# Side-chain changes in a minibinder designed against tRNA-specific adenosine deaminase

The target, tRNA-specific adenosine deaminase, has the sequence: MRELIGHFPKSLITAAIIDKKGKIISISSGNVYPPEKCTDPTAHSEVDAIRKACKKIKSCSLKGHWLYSTFEPCPLCSSAAVWAGVDGIVYSNNPKYRGKEDNWSFIPCQEIIKRSQYLNKTKLHKDFLIDETKHFFLE

The starting design, a 64-residue minibinder, has the sequence: GSSHNYSEIFLFWKGEIDRHKKKKLKKAGSKEERKKILKEFKEIEKRALKKVKKFFKENMVENQ

The predicted pose of the binder on its target:
Amino acid sequence: MRELIGHFPKSLITAAIIDKKGKIISISSGNVYPPEKCTDPTAHSEVDAIRKACKKIKSCSLKGHWLYSTFEPCPLCSSAAVWAGVDGIVYSNNPKYRGKEDNWSFIPCQEIIKRSQYLNKTKLHKDFLIDETKHFFLE
Amino acid sequence: GSSHNYSEIFLFWKGEIDRHKKKKLKKAGSKEERKKILKEFKEIEKRALKKVKKFFKENMVENQ
């Protein structure tokens, strides 16, 4: 029996919504673990952080806010950030530093952001702190 | 401007760095290995702080 764990990195991904003053509005490591008890397959760290931030500020818009993630957002999470209208996305590690088992990032975040610029002028800063974090997700 | 501070951004990244440091320390088998790990992560943290400061000033603080 295959587990959802085979599609996620073994190290936890942490994400935060941070406003333009540098304040953390929300932080999350998601709600999909353990996989056998998961009831919401979309509760990734990034999506959960977005939901929590929107609840806290009582708005569907995260204009003036940035999504920070320890790992490249998957297509679901990248698109969620676009829909939330974040000013930008910053991520550190990514599938190429896990070796060759990148089954969950089937469309790179960069491509999602590139193709969605007409909807939201989302800035993207990939590989942030990669020299410091590149080994965190190795197995 | 308003009160802007990179400190919470740095704490976000430091939390991730510390979590990995703790995992490596649990696997260390000697005082020599632990000392090497602590030194390595001190350098990692210092570089991260410098990059976070620079990123915040260049990308999140208005210059006008």

The site spans target strands bearing Ala15, Ala16, Ile18, Ile27, Trp66, Tyr68, Val90 and His125, the loops around Lys21 and Phe128, and a helical stretch from Asp131 to Phe136. The binder covers it with two helices and an N-terminal loop. All structures and binding outcomes described here come from computational prediction rather than measurement. Each variant is made from, and compared with, the best design so far, called the parent.

## Glu8→Asp

Our calculations indicate that Glu8→Asp is neutral toward complex formation with the target. In the binder's first helix, Glu8 lies against target Lys23 and Ile24 and hydrogen-bonds to the Ile24 backbone. Aspartate preserves these interactions, so the shorter acid apparently reaches far enough. The parent is retained.

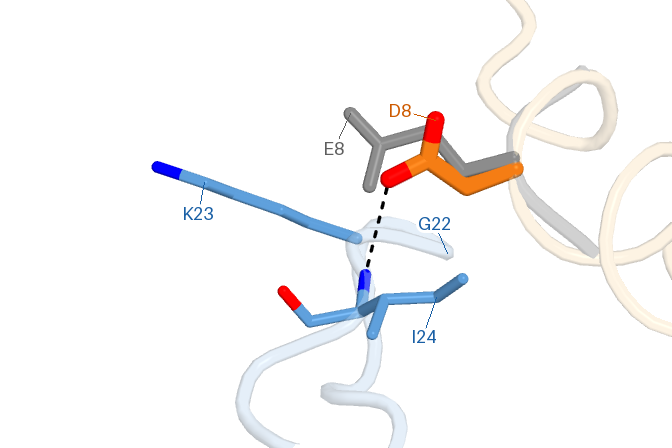
Glu8→Asp beside target Gly22, Lys23 and Ile24, with the old side chain in gray, the new one in orange and target residues in blue. Dashes in these pictures mark polar contacts in a single prediction; only those that persist from model to model count as bonds in the text.

## Glu16→Met

Binding-wise, the Glu16→Met variant is predicted to be improved. Further along the first helix, Glu16 touches target Thr70 and Phe136 without a charged partner. Methionine keeps both and extends to target Thr133 and Phe137, while binder Trp13 trades target Thr70 for Ser69 and Tyr91. A flexible, nonpolar chain probably suits this partly aromatic patch better than a carboxylate, which is costly to remove from water. This variant becomes the parent.

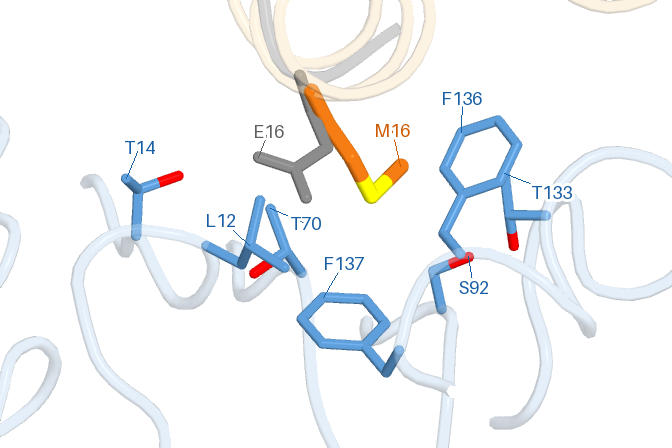
Glu16→Met among target Thr70, Thr133, Phe136 and Phe137.

## Ile17→Phe

The Ile17→Phe change is predicted to be neutral for binding. Ile17, in the first helix, rests against target Phe136, and phenylalanine does the same without finding a new partner. The position seems to accommodate a larger hydrophobic group without profiting from it, and the parent keeps isoleucine.

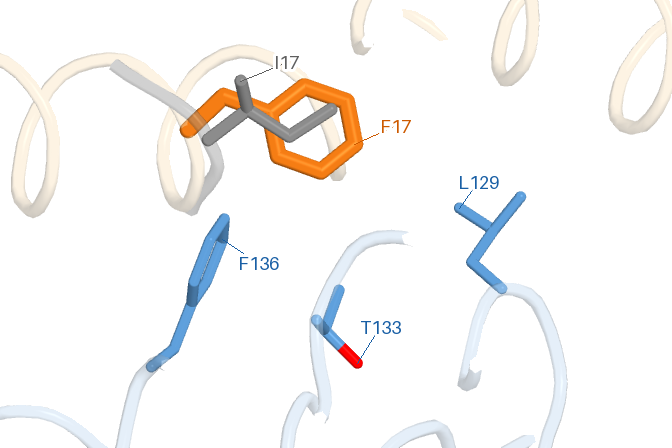
Ile17→Phe near target Leu129, Thr133 and Phe136.

## Phe12→Trp

The Phe12→Trp variant is expected to leave this binder much less able to bind the target. From the first helix, Phe12 fits among target Thr14, Ala15, Ala16, Ile27, Tyr68, Ser69 and Thr70. Tryptophan keeps all but Ser69, so its contacts hardly explain the size of the loss. The larger ring may crowd the pocket, since neighboring binder Trp13 also loses target Ser69 and Tyr91. The change is dropped.

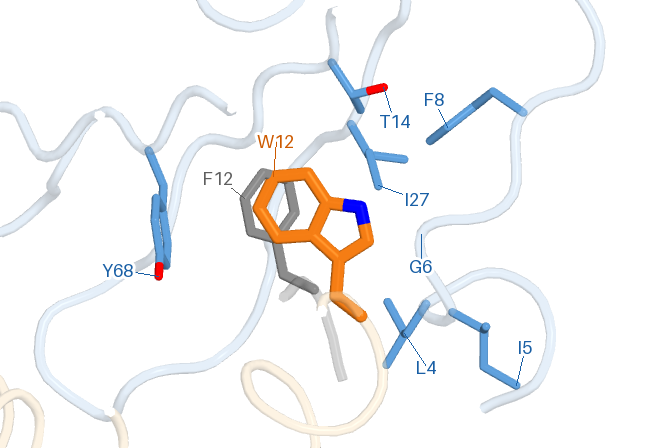
Phe12→Trp with target Thr14, Ile27 and Tyr68.

## Phe55→Val

The predicted effect of Phe55→Val on binding is negative. Phe55 projects from the second helix toward target Trp66, Val90, His125 and Phe128. Valine reaches only Phe128, and binder Met60 also parts from target Trp66. A short side chain probably leaves this largely aromatic surface poorly covered, and phenylalanine stays.

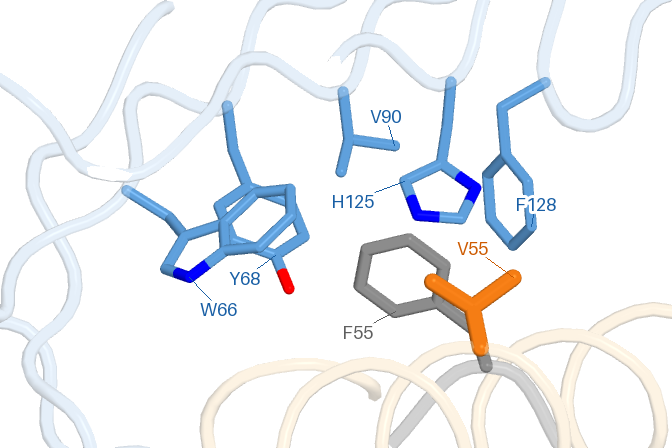
Phe55→Val facing target Trp66, Val90, His125 and Phe128.

## Phe12→Asp

Under Phe12→Asp, computed affinity for the target goes down sharply. The binder settles in a different position, with aspartate outside the pocket that held the ring, touching target Ile13 and hydrogen-bonding to target Ser11. A small, charged group is presumably unable to fill that pocket or tolerate burial in it. The parent stands.

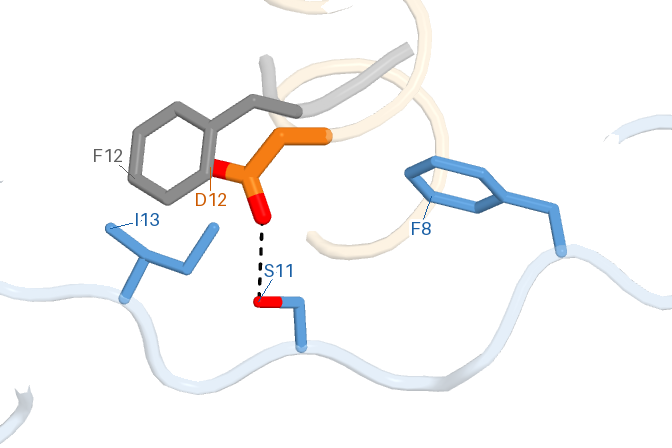
Phe12→Asp near target Phe8, Ser11 and Ile13, with the old binder superimposed on the new pose.

## Met16→Arg, Ile17→Phe and Phe55→Asp

Our calculations indicate that Met16→Arg, Ile17→Phe and Phe55→Asp together disfavor complex formation. Arg16 hydrogen-bonds to target Thr14 and the Ser11 backbone but gives up target Thr70, Thr133 and Phe137. Phe17 adds target Glu132 and Thr133, while Asp55 hydrogen-bonds to target His125 and loses Trp66 and Val90. Because Ile17→Phe alone is neutral, the charged replacements are the likelier causes, although their effects cannot be separated. The set is discarded.

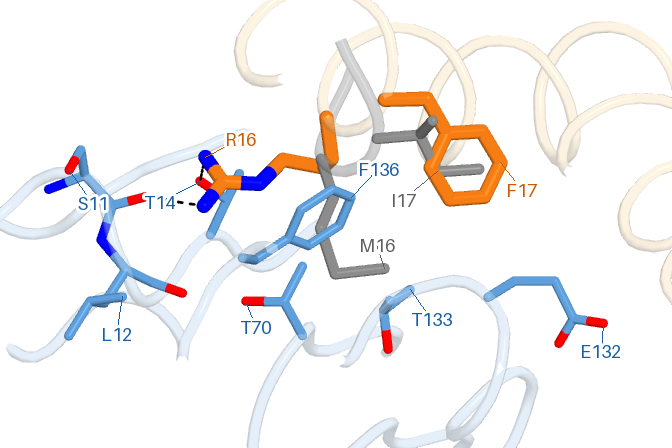
Met16→Arg and Ile17→Phe with target Ser11, Thr14, Thr70, Thr133 and Phe136.

## Trp13→Met

Binding-wise, the Trp13→Met variant is predicted to be severely impaired. Trp13, in the first helix, spans target Tyr68, Ser69, Val90, Tyr91, Ser92, Phe128 and Leu129. Methionine holds only Tyr68 and Leu129, and binder Phe12 loses target Ser69 and Thr70. Hydrophobicity alone seems insufficient here: the broad indole probably both fills the site and supports its neighbor. Tryptophan is kept.

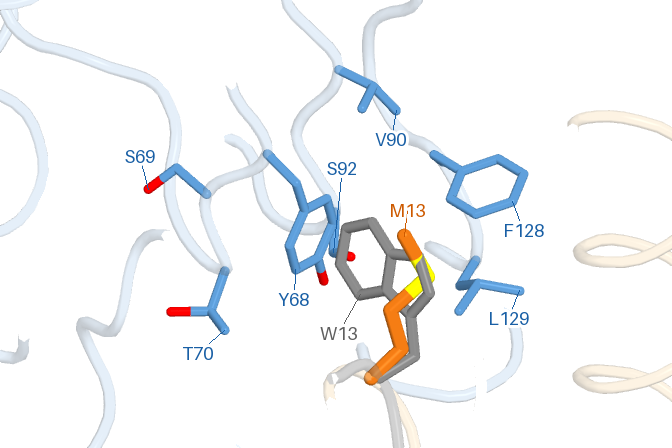
Trp13→Met among target Tyr68, Val90, Ser92, Phe128 and Leu129.

## Asn5→Gln, Phe12→His and Lys23→Arg

Combining Asn5→Gln, Phe12→His and Lys23→Arg is predicted to hurt binding greatly. In the N-terminal loop, Gln5 reproduces the asparagine's hydrogen bond to the target Lys21 backbone. Binder Lys23 only grazes target Leu12, and arginine forms no lasting contact. His12 hydrogen-bonds to target Tyr68 but withdraws from Ala15, Ala16, Ile27, Ser69 and Thr70. The smaller, more polar ring is the likeliest cause, though it is not tested alone. None of the changes is adopted.

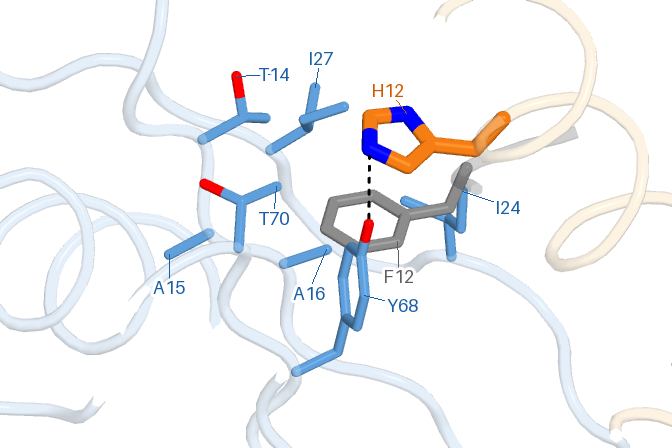
Phe12→His among target Thr14, Ala15, Ala16, Ile27 and Tyr68.

## Ile17→Lys

The Ile17→Lys variant is expected to leave this binder far less able to bind the target. Lysine still touches target Phe136, so the direct contact does not account for the result. Elsewhere, binder Trp13 gains target Glu132 and Phe136, and binder Phe12 loses target Ala15. Since phenylalanine is tolerated at position 17, a charge there may be disturbing the surrounding hydrophobic packing. The parent is retained.

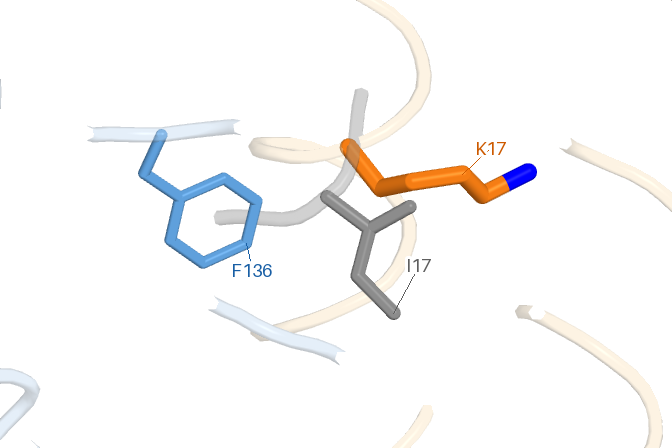
Ile17→Lys beside target Phe136.

## Phe12→Met, His20→Phe and Lys51→Thr

The joint effect of Phe12→Met, His20→Phe and Lys51→Thr on predicted binding is strongly negative. Met12 stays in the pocket but falls short of target Ile27, Ser69 and Thr70. Phe20, in the first helix, meets target Phe136 as histidine does. In the second helix, Thr51 replaces the lysine's salt bridge to target Glu132 with a hydrogen bond and loses target Phe128. Both the underfilled pocket and the missing charge pair could contribute, and the set is dropped.

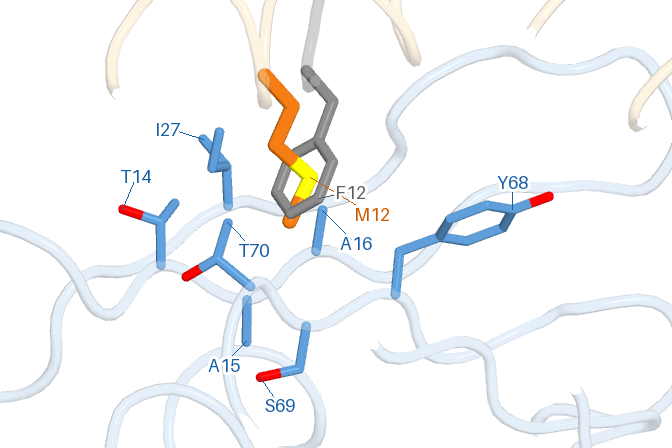
Phe12→Met among target Thr14, Ala15, Ala16, Ile27, Tyr68 and Thr70.

## Phe12→Tyr, Trp13→Ala and Met16→Ile

Under Phe12→Tyr, Trp13→Ala and Met16→Ile, modelled affinity falls steeply. The binder moves on the target, and Tyr12 hydrogen-bonds to the target Thr14 backbone while leaving Ala15 and Ala16. Ala13 retains only a glancing contact with target Leu129, and Ile16 exchanges target Phe137 for Phe8. Given the Trp13→Met result, removing the indole could be enough to explain the loss, but no change is isolated here. The parent stands.

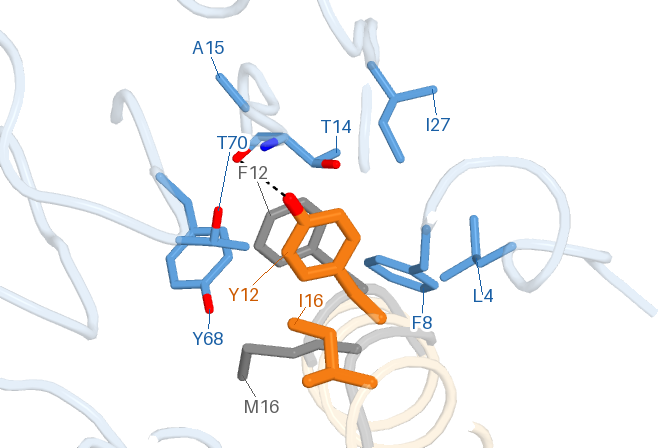
Phe12→Tyr and Met16→Ile with target Phe8, Thr14, Ile27, Tyr68 and Thr70.

## Phe12→Lys

Our calculations indicate that Phe12→Lys strongly disfavors complex formation. The binder cannot be placed reliably on the target, so no new contacts can be assigned. As with aspartate, burying a charge among target Ala15, Ala16, Ile27 and Tyr68 is probably too costly. Phenylalanine is kept.

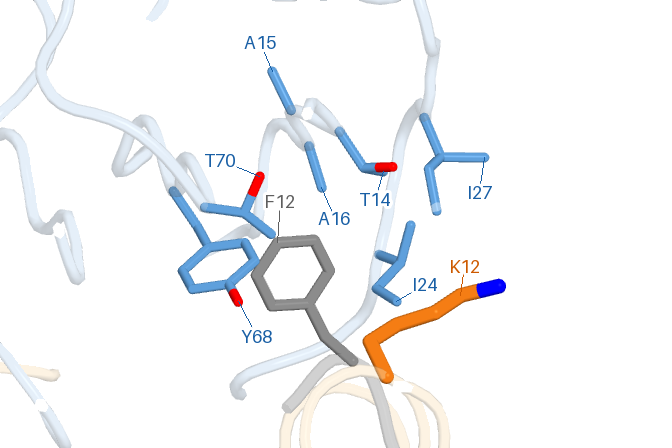
Phe12→Lys with target Thr14, Ala15, Ala16, Ile27 and Tyr68.

## Ile17→Thr, Phe41→Leu and Phe55→Ile

Binding-wise, the variant with Ile17→Thr, Phe41→Leu and Phe55→Ile is predicted to be heavily impaired. Thr17 still meets target Phe136, but Leu41, in the second helix, loses the contact that phenylalanine makes with that ring. Ile55 keeps target Val90, His125 and Phe128 but misses Trp66. Each change trims nonpolar surface, and the costs may accumulate, despite a new salt bridge between binder Glu62 and target Lys123. The set is discarded.

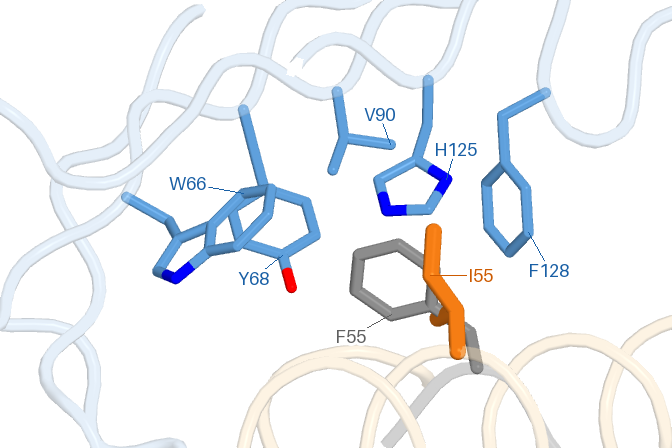
Phe55→Ile facing target Trp66, Val90, His125 and Phe128.

## His4→Pro

The His4→Pro change is predicted to help binding. In the parent, His4 of the N-terminal loop has no persistent target contact, whereas proline lies against target Lys21. The backbones of binder Ser2 and Asn5 also form hydrogen bonds with Lys21. Proline restricts backbone rotation and may hold the loop in a shape suited to this pairing. This variant becomes the parent.

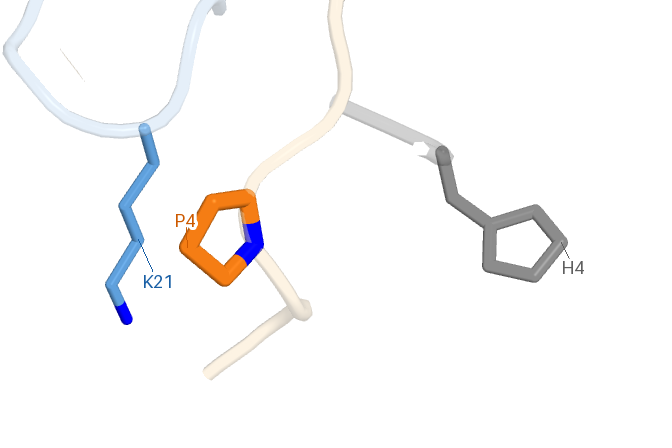
His4→Pro beside target Lys21, with the old binder superimposed on the new pose.

## Asn5→Ser, Ile9→Pro and Glu62→Pro

The variant with Asn5→Ser, Ile9→Pro and Glu62→Pro is expected to leave this binder better able to bind the target. Ser5 keeps the backbone hydrogen bond to target Lys21, and Pro9, early in the first helix, touches target Ile18, Gly22 and Tyr68 as isoleucine does. Position 62, in the C-terminal loop, has no stable target contact before or after. Binder Asn59 and Met60 gain target Trp66 and Ile18, respectively. The prolines may stiffen the chain, but the contacts say little and no single change can be credited. The whole set is carried forward.

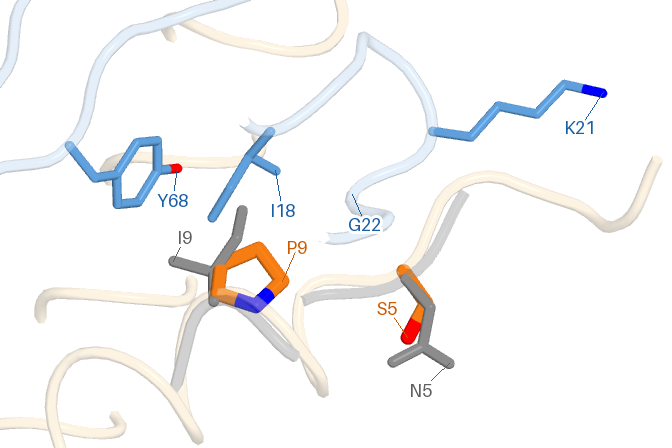
Ile9→Pro and Asn5→Ser with target Ile18, Lys21, Gly22 and Tyr68.

## The resulting design and the preferences of the site

The best design carries His4→Pro, Asn5→Ser, Ile9→Pro, Glu16→Met and Glu62→Pro, and is predicted to bind far better than the starting design, with a confidently modelled interface.

Its sequence is: GSSPSYSEPFLFWKGMIDRHKKKKLKKAGSKEERKKILKEFKEIEKRALKKVKKFFKENMVPNQ

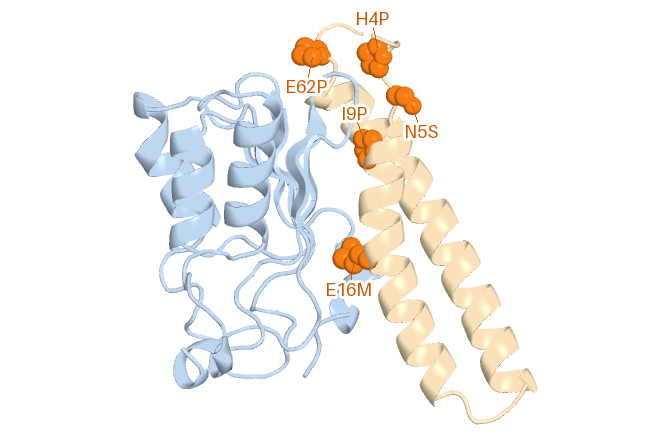
The whole final complex, with the target in pale blue, the binder in pale orange and side chains that differ from the start as orange spheres.

The predictions favor an interface built on binder Phe12, Trp13 and Phe55. Position 12 calls for phenylalanine in the pocket by target Ala15, Ala16, Ile27 and Tyr68, and every variant replacing it fares far worse. Position 13 calls for a broad ring reaching from target Tyr68 to Leu129, and position 55 for an aromatic group long enough to meet target Trp66.

Around target Phe136, the predictions favor nonpolar side chains: methionine at binder position 16 and isoleucine or phenylalanine at 17. Binder Phe41 and the salt bridge from binder Lys51 to target Glu132 seem worth preserving, although neither is tested alone. At the edge of the site, either acid serves at binder position 8, proline is preferred at 4, and the binder's loop backbone pairs with target Lys21. The predictions argue against enlarging Phe12, shrinking any of the central aromatic residues, or placing a charge at position 12 or 17. New hydrogen bonds do not appear to repay the loss of close hydrophobic packing on this surface.